# Mutations in an antibody Fv designed against SsrA-binding protein

The target was SsrA-binding protein from Bacteria candidate phyla.

Target sequence (residues named without a prefix): MKIVAQNKKALFDYEILKKFKAGILLTGAEVKSIRQSKVNLKGSYVTPDKNAMWIENMHVSPYQPNNQKDYNPTRKRKLLLKQKEIEELTKAFHDKGQTIIGLAIEIEGKFIKLEIAIGRGKKKYDKRETIKKRDLDREMRKKI

Starting Fv (heavy chain H:, light chain L:, each numbered sequentially): VH: DVQLQESGPSLVKPSQTLSLTCSVTGDFSIKDSWSWIRKFPGNRLEYMGYVNFLGLTRYNPSLKSRISITRDTSKNQYYLDLNSVTTEDTATYYCANRSLDYWGQGTLVTVSA VL: DIVLTQSPATLSVTPGNSVSLSCRASQSIMDQLHWYQQKSHESPRLLIKAAKILESGIPSRFSGSGSGTDFTLSINSVETEDFGMYFCQQSFDTPYTFGGGTKLEIK

All structures and binding outcomes were computational predictions, and none was tested experimentally.

## Step 1: L:Gln89Arg

L:Gln89Arg, in CDR-L3, was predicted to destabilize the complex severely. The glutamine had only grazed target His94, and the variant could not be placed reliably on the target. A long, charged side chain may have crowded the neighbouring residues that held this histidine. The starting design remained the baseline.

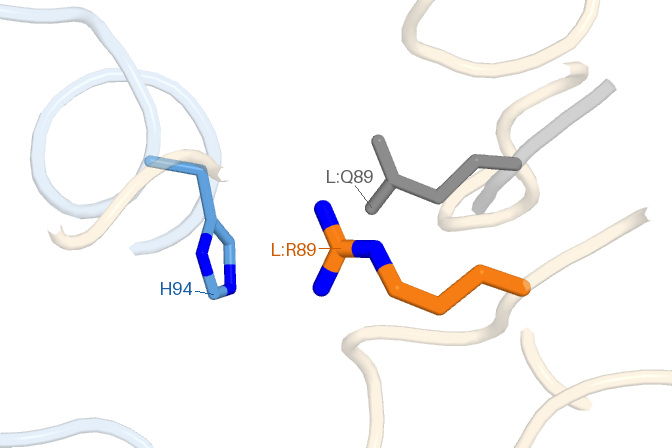
L:Gln89Arg near His94, with the old side chain gray, the new one orange and the target blue. Here and below, any dashes link polar atoms that lie close in one sampled model; the text follows the consensus of the predictions, so the two can differ.

## Step 2: H:Tyr102Trp

Predicted stability was essentially unchanged by H:Tyr102Trp in CDR-H3. Both aromatic side chains lay against Lys96 in a target loop, suggesting that a larger ring had little to add. The mutation was not kept.

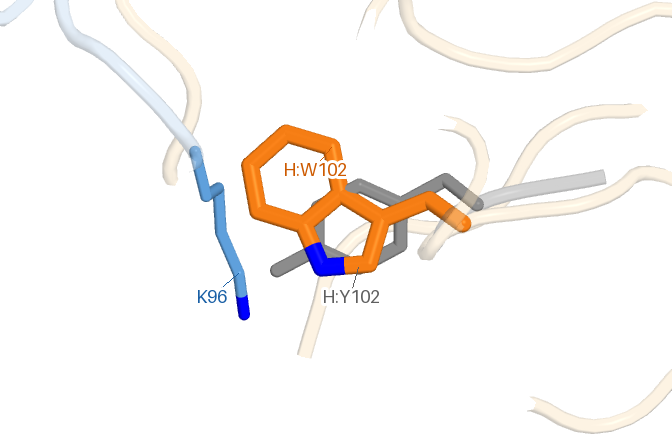
H:Tyr102Trp beside target Lys96.

## Step 3: L:Thr94Ser

L:Thr94Ser, in CDR-L3, was predicted to stabilize the complex and entered the baseline. Threonine had hydrogen-bonded to target Asp49, whereas serine only brushed it. The contacts did not explain the gain, although removing the branching methyl group may have eased a tight fit.

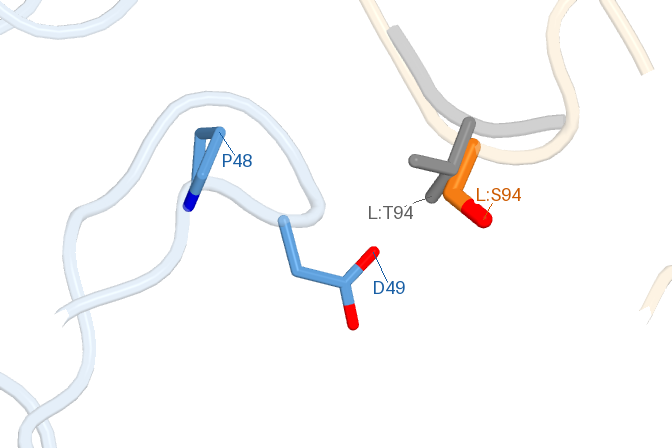
L:Thr94Ser with target Pro48 and Asp49.

## Step 4: L:Ser94Val

Introducing L:Ser94Val was predicted to destabilize the complex, so serine stayed. Valine made no persistent target contact, and nearby L:Tyr96 lost its hydrogen bond to His94. Like threonine, valine is branched at the β-carbon, a shape that perhaps fitted poorly beside Asp49.

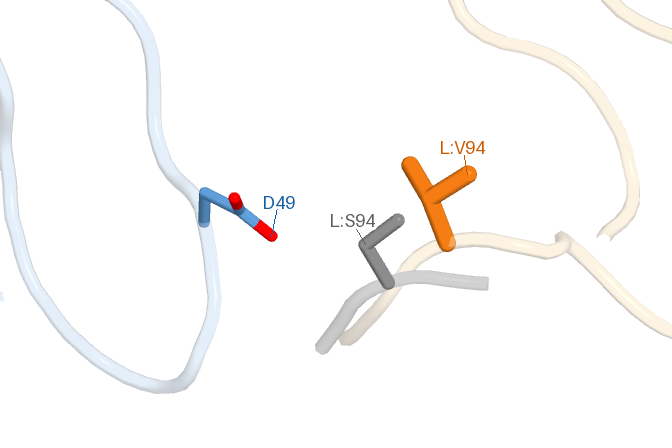
L:Ser94Val near target Asp49.

## Step 5: H:Arg58Tyr and L:Gln89Leu

Together, H:Arg58Tyr and L:Gln89Leu were predicted to destabilize the complex greatly and were discarded. H:Arg58, in CDR-H2, had formed a hydrogen bond with Thr47 and a salt bridge with Glu56, despite the like charge of nearby Lys76. Tyrosine could not supply that salt bridge, and leucine removed a polar group near His94. No dependable binding mode emerged, and either mutation could have been responsible.

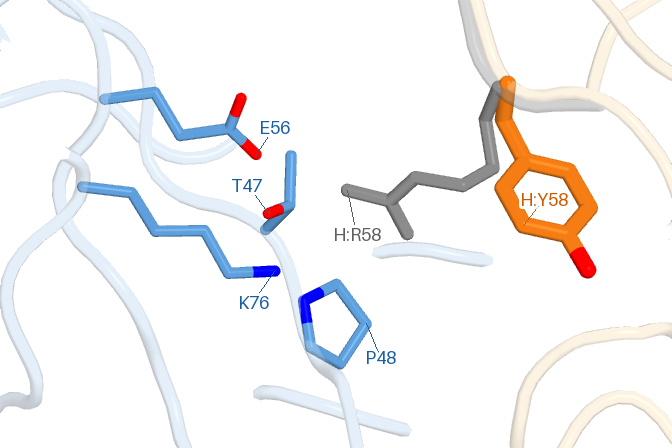
H:Arg58Tyr superimposed on the earlier pose, with target Thr47, Pro48, Glu56 and Lys76.

## Step 6: H:Ser29Asn and H:Arg98Lys

A large predicted destabilization followed H:Ser29Asn and H:Arg98Lys, and neither was retained. The CDR-H1 serine had lightly touched Gly121, Lys122 and Lys123. The CDR-H3 arginine had rested on Phe93 and hydrogen-bonded to the backbones of Phe93 and target Gln98. Lysine keeps the charge but lacks the flat guanidinium group that can bridge backbone carbonyls. This was a plausible cause, but the variant's placement was uncertain and the mutations were not tested separately.

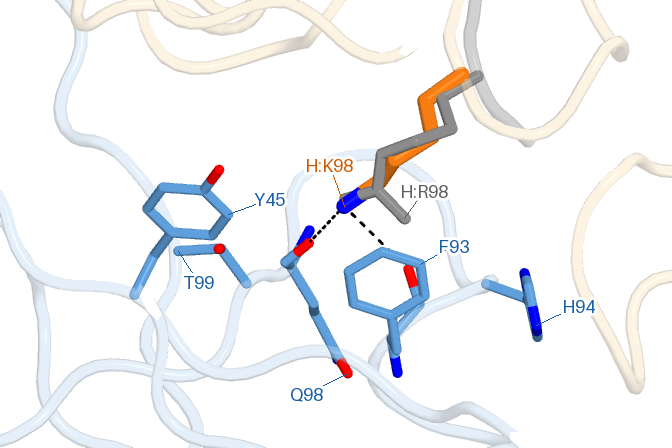
H:Arg98Lys with target Tyr45, Phe93, His94, Gln98 and Thr99.

## Step 7: H:Ser99Arg

H:Ser99Arg, in CDR-H3, was predicted to destabilize the complex sharply and was rejected. Serine had sat against His94 and hydrogen-bonded to it through the backbone. With arginine, no convincing complex formed in the model, probably because such a close approach left no room for a large side chain.

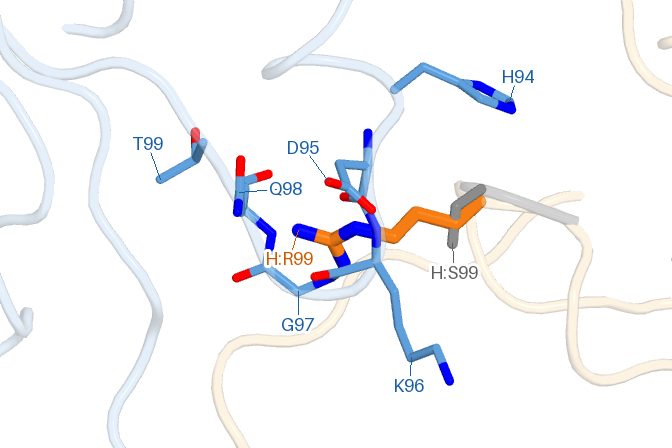
H:Ser99Arg overlaid on the earlier pose, with target His94 through Thr99.

## Step 8: H:Leu56Gly

The CDR-H2 mutation H:Leu56Gly was predicted to stabilize the complex substantially and was carried forward. Leucine had packed against Tyr45 on a target strand, which glycine scarcely reached. However, H:Leu54 now packed against Tyr45 and H:Arg58 against Asp49, while H:Asp101 lost its salt bridge to Lys96. Less bulk, or glycine's greater backbone freedom, may have let the loop settle more favorably.

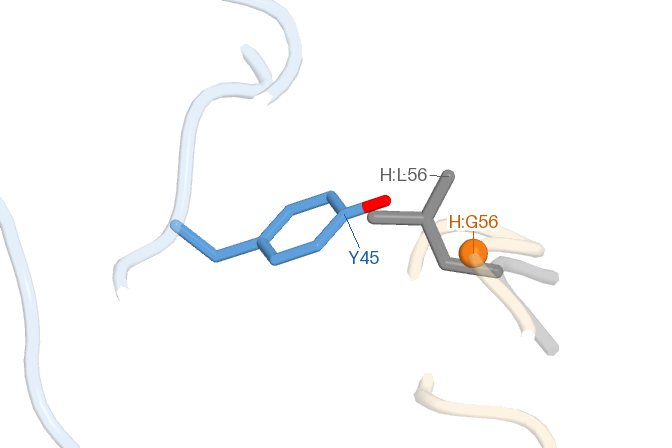
H:Leu56Gly beside target Tyr45.

## Step 9: H:Thr57Val and L:Ser94Ala

Combining H:Thr57Val with L:Ser94Ala left predicted stability about level, and the baseline stood. Neither side chain at H:57, in CDR-H2, engaged the target consistently. Serine at L:94 had skimmed Pro48 and Asp49, and alanine still skimmed Asp49. Unless the mutations offset each other, small size mattered more at L:94 than a hydroxyl group.

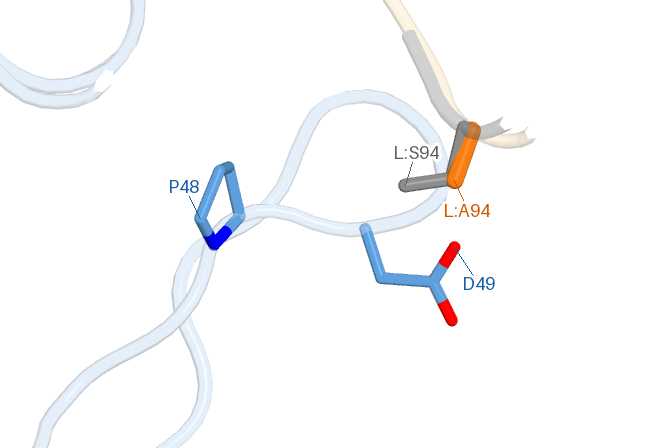
L:Ser94Ala with target Pro48 and Asp49.

## Step 10: H:Leu54Lys and H:Tyr102Asp

H:Leu54Lys and H:Tyr102Asp were jointly predicted to stabilize the complex, and both joined the baseline. In CDR-H2, lysine preserved leucine's packing against Gly43 and Tyr45, presumably through its aliphatic stem. Aspartate replaced aromatic packing on Lys96 with a salt bridge. H:Asn52 and H:Phe53 also came to rest on Tyr45, while H:Arg58 lost its salt bridge to Glu56 and H:Ser99 its packing on His94. Charge pairing at Lys96 may have helped, but neither mutation could be credited alone.

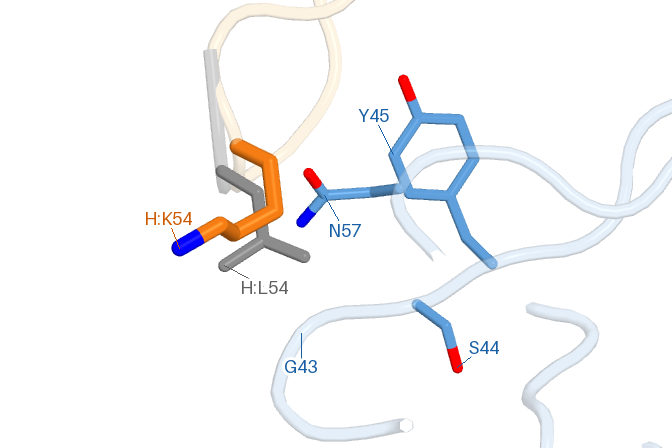
H:Leu54Lys with target Gly43, Ser44, Tyr45 and Asn57.

## Step 11: H:Arg58Asn and H:Ser99His

The pair H:Arg58Asn and H:Ser99His was predicted to destabilize the complex severely and was dropped. Arginine had hydrogen-bonded to Thr47 and the Pro48 backbone and lain against Asp49. Serine had kept its backbone hydrogen bond to His94 while touching Lys96. The variant had no trustworthy orientation on the target. Asparagine may have been too short, or histidine too bulky, as arginine at H:99 had appeared to be.

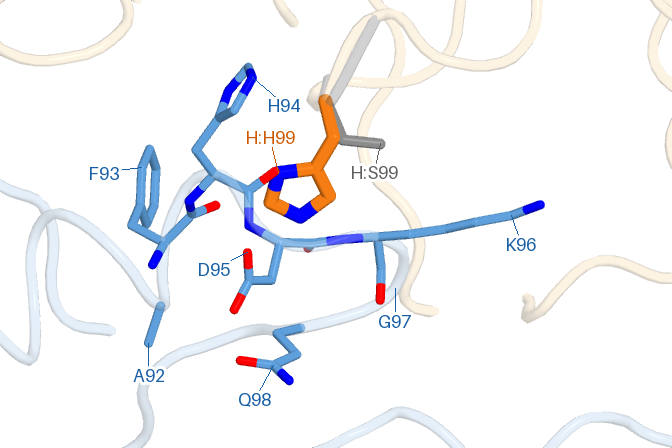
H:Ser99His placed on the earlier pose, with target Ala92 through Gln98.

## Step 12: H:Lys54Arg

H:Lys54Arg was predicted to be roughly neutral and was not adopted. Arginine maintained the packing on Gly43 and Tyr45 and added a hydrogen bond to target Asn57. That bond may merely have replaced interactions with water.

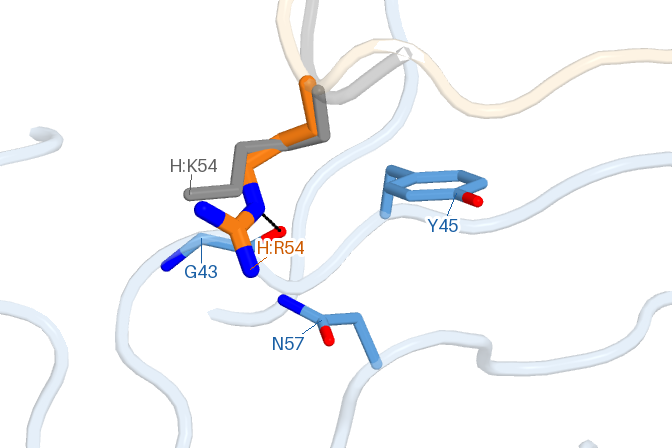
H:Lys54Arg with target Gly43, Tyr45 and Asn57.

## Step 13: H:Asp27Gln

Predicted stability also held steady with H:Asp27Gln in CDR-H1, so aspartate remained. Its packing and salt bridge with Lys123, in a target loop, gave way to a glancing contact. This ion pair therefore seemed to contribute little.

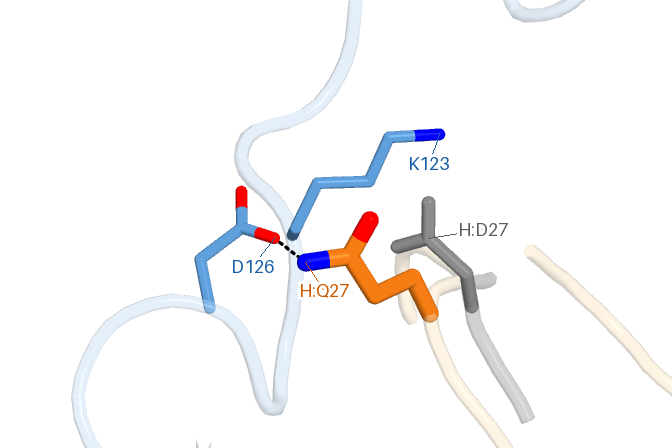
H:Asp27Gln with target Lys123 and Asp126.

## Step 14: H:Lys31Thr and H:Asn52Ser

H:Lys31Thr with H:Asn52Ser was predicted to destabilize the complex, and the baseline was kept. In CDR-H1, threonine still packed against Asp13, Tyr14 and Gly121 but lacked lysine's salt bridge to Asp13. In CDR-H2, serine lost asparagine's contact with Tyr45. H:Phe53 also slipped off Tyr45 and H:Lys54 off Gly43. H:Arg58 regained its salt bridge to Glu56, apparently without making up for these losses, and either mutation might have caused the decline.

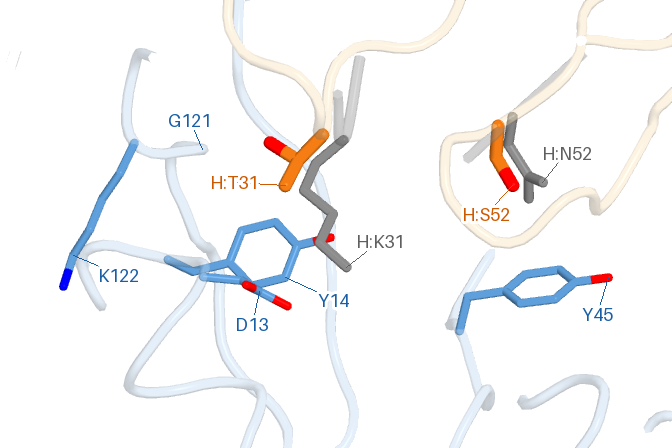
H:Lys31Thr and H:Asn52Ser with target Asp13, Tyr14, Tyr45, Gly121 and Lys122.

## Step 15: H:Phe53Val and H:Arg58His

The CDR-H2 mutations H:Phe53Val and H:Arg58His were together predicted to destabilize the complex and were not kept. Phenylalanine had covered Gly43 and Tyr45, whereas valine only grazed Tyr14. Histidine packed against Thr47 and hydrogen-bonded to Glu56, but lacked arginine's hydrogen bonds to Thr47 and the Pro48 backbone and its contact with Asp49. Both shorter side chains gave up interactions, so both may have contributed.

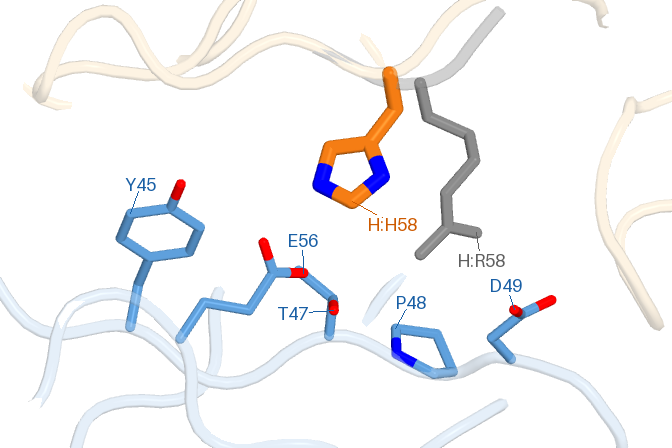
H:Arg58His with target Tyr45, Thr47, Pro48, Asp49 and Glu56.

## Final design and target preferences

The best design carried L:Thr94Ser, H:Leu54Lys, H:Leu56Gly and H:Tyr102Asp. Its interface was modelled with confidence, and its complex was predicted to be far more stable than the starting one.

Final Fv: VH: DVQLQESGPSLVKPSQTLSLTCSVTGDFSIKDSWSWIRKFPGNRLEYMGYVNFKGGTRYNPSLKSRISITRDTSKNQYYLDLNSVTTEDTATYYCANRSLDDWGQGTLVTVSA VL: DIVLTQSPATLSVTPGNSVSLSCRASQSIMDQLHWYQQKSHESPRLLIKAAKILESGIPSRFSGSGSGTDFTLSINSVETEDFGMYFCQQSFDSPYTFGGGTKLEIK

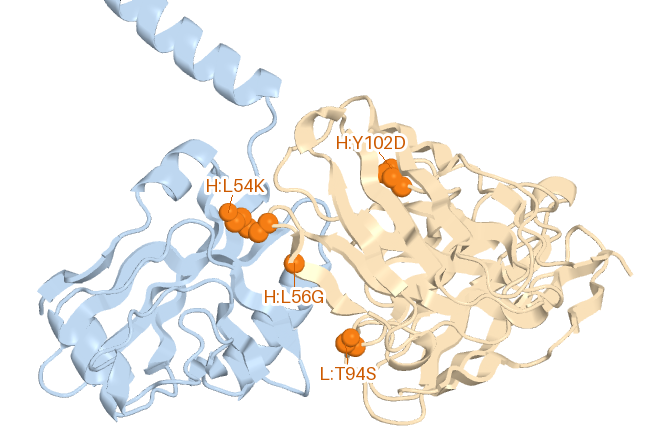
The final complex, with the target pale blue, the binder pale orange and the mutated side chains as orange spheres.

The predictions favored a close fit around the target's helical Phe93 and His94. L:His34 and L:Tyr96 hydrogen-bonded to His94 and L:Ser91 packed against it, while H:Tyr50 and H:Arg98 rested on Phe93. Small serine at H:99 and glutamine at L:89 suited this region.

On the strand bearing Tyr45, the models preferred glycine at H:56, with H:Asn52, aromatic H:Phe53 and a long lysine or arginine at H:54 providing the packing. Arginine at H:58 reached Thr47 through Asp49, where a small, unbranched residue suited L:94. The best design also paired H:Lys31 with Asp13, H:Asp102 with Lys96 and L:Asp31 with Lys91, whereas the salt bridge to Lys123 appeared dispensable.

The predictions argued against arginine at H:99 or L:89, β-branching at L:94 and leucine at H:56. They also discouraged replacing H:Lys31, H:Asn52, H:Phe53, H:Arg58 or H:Arg98, although that evidence came only from paired mutations.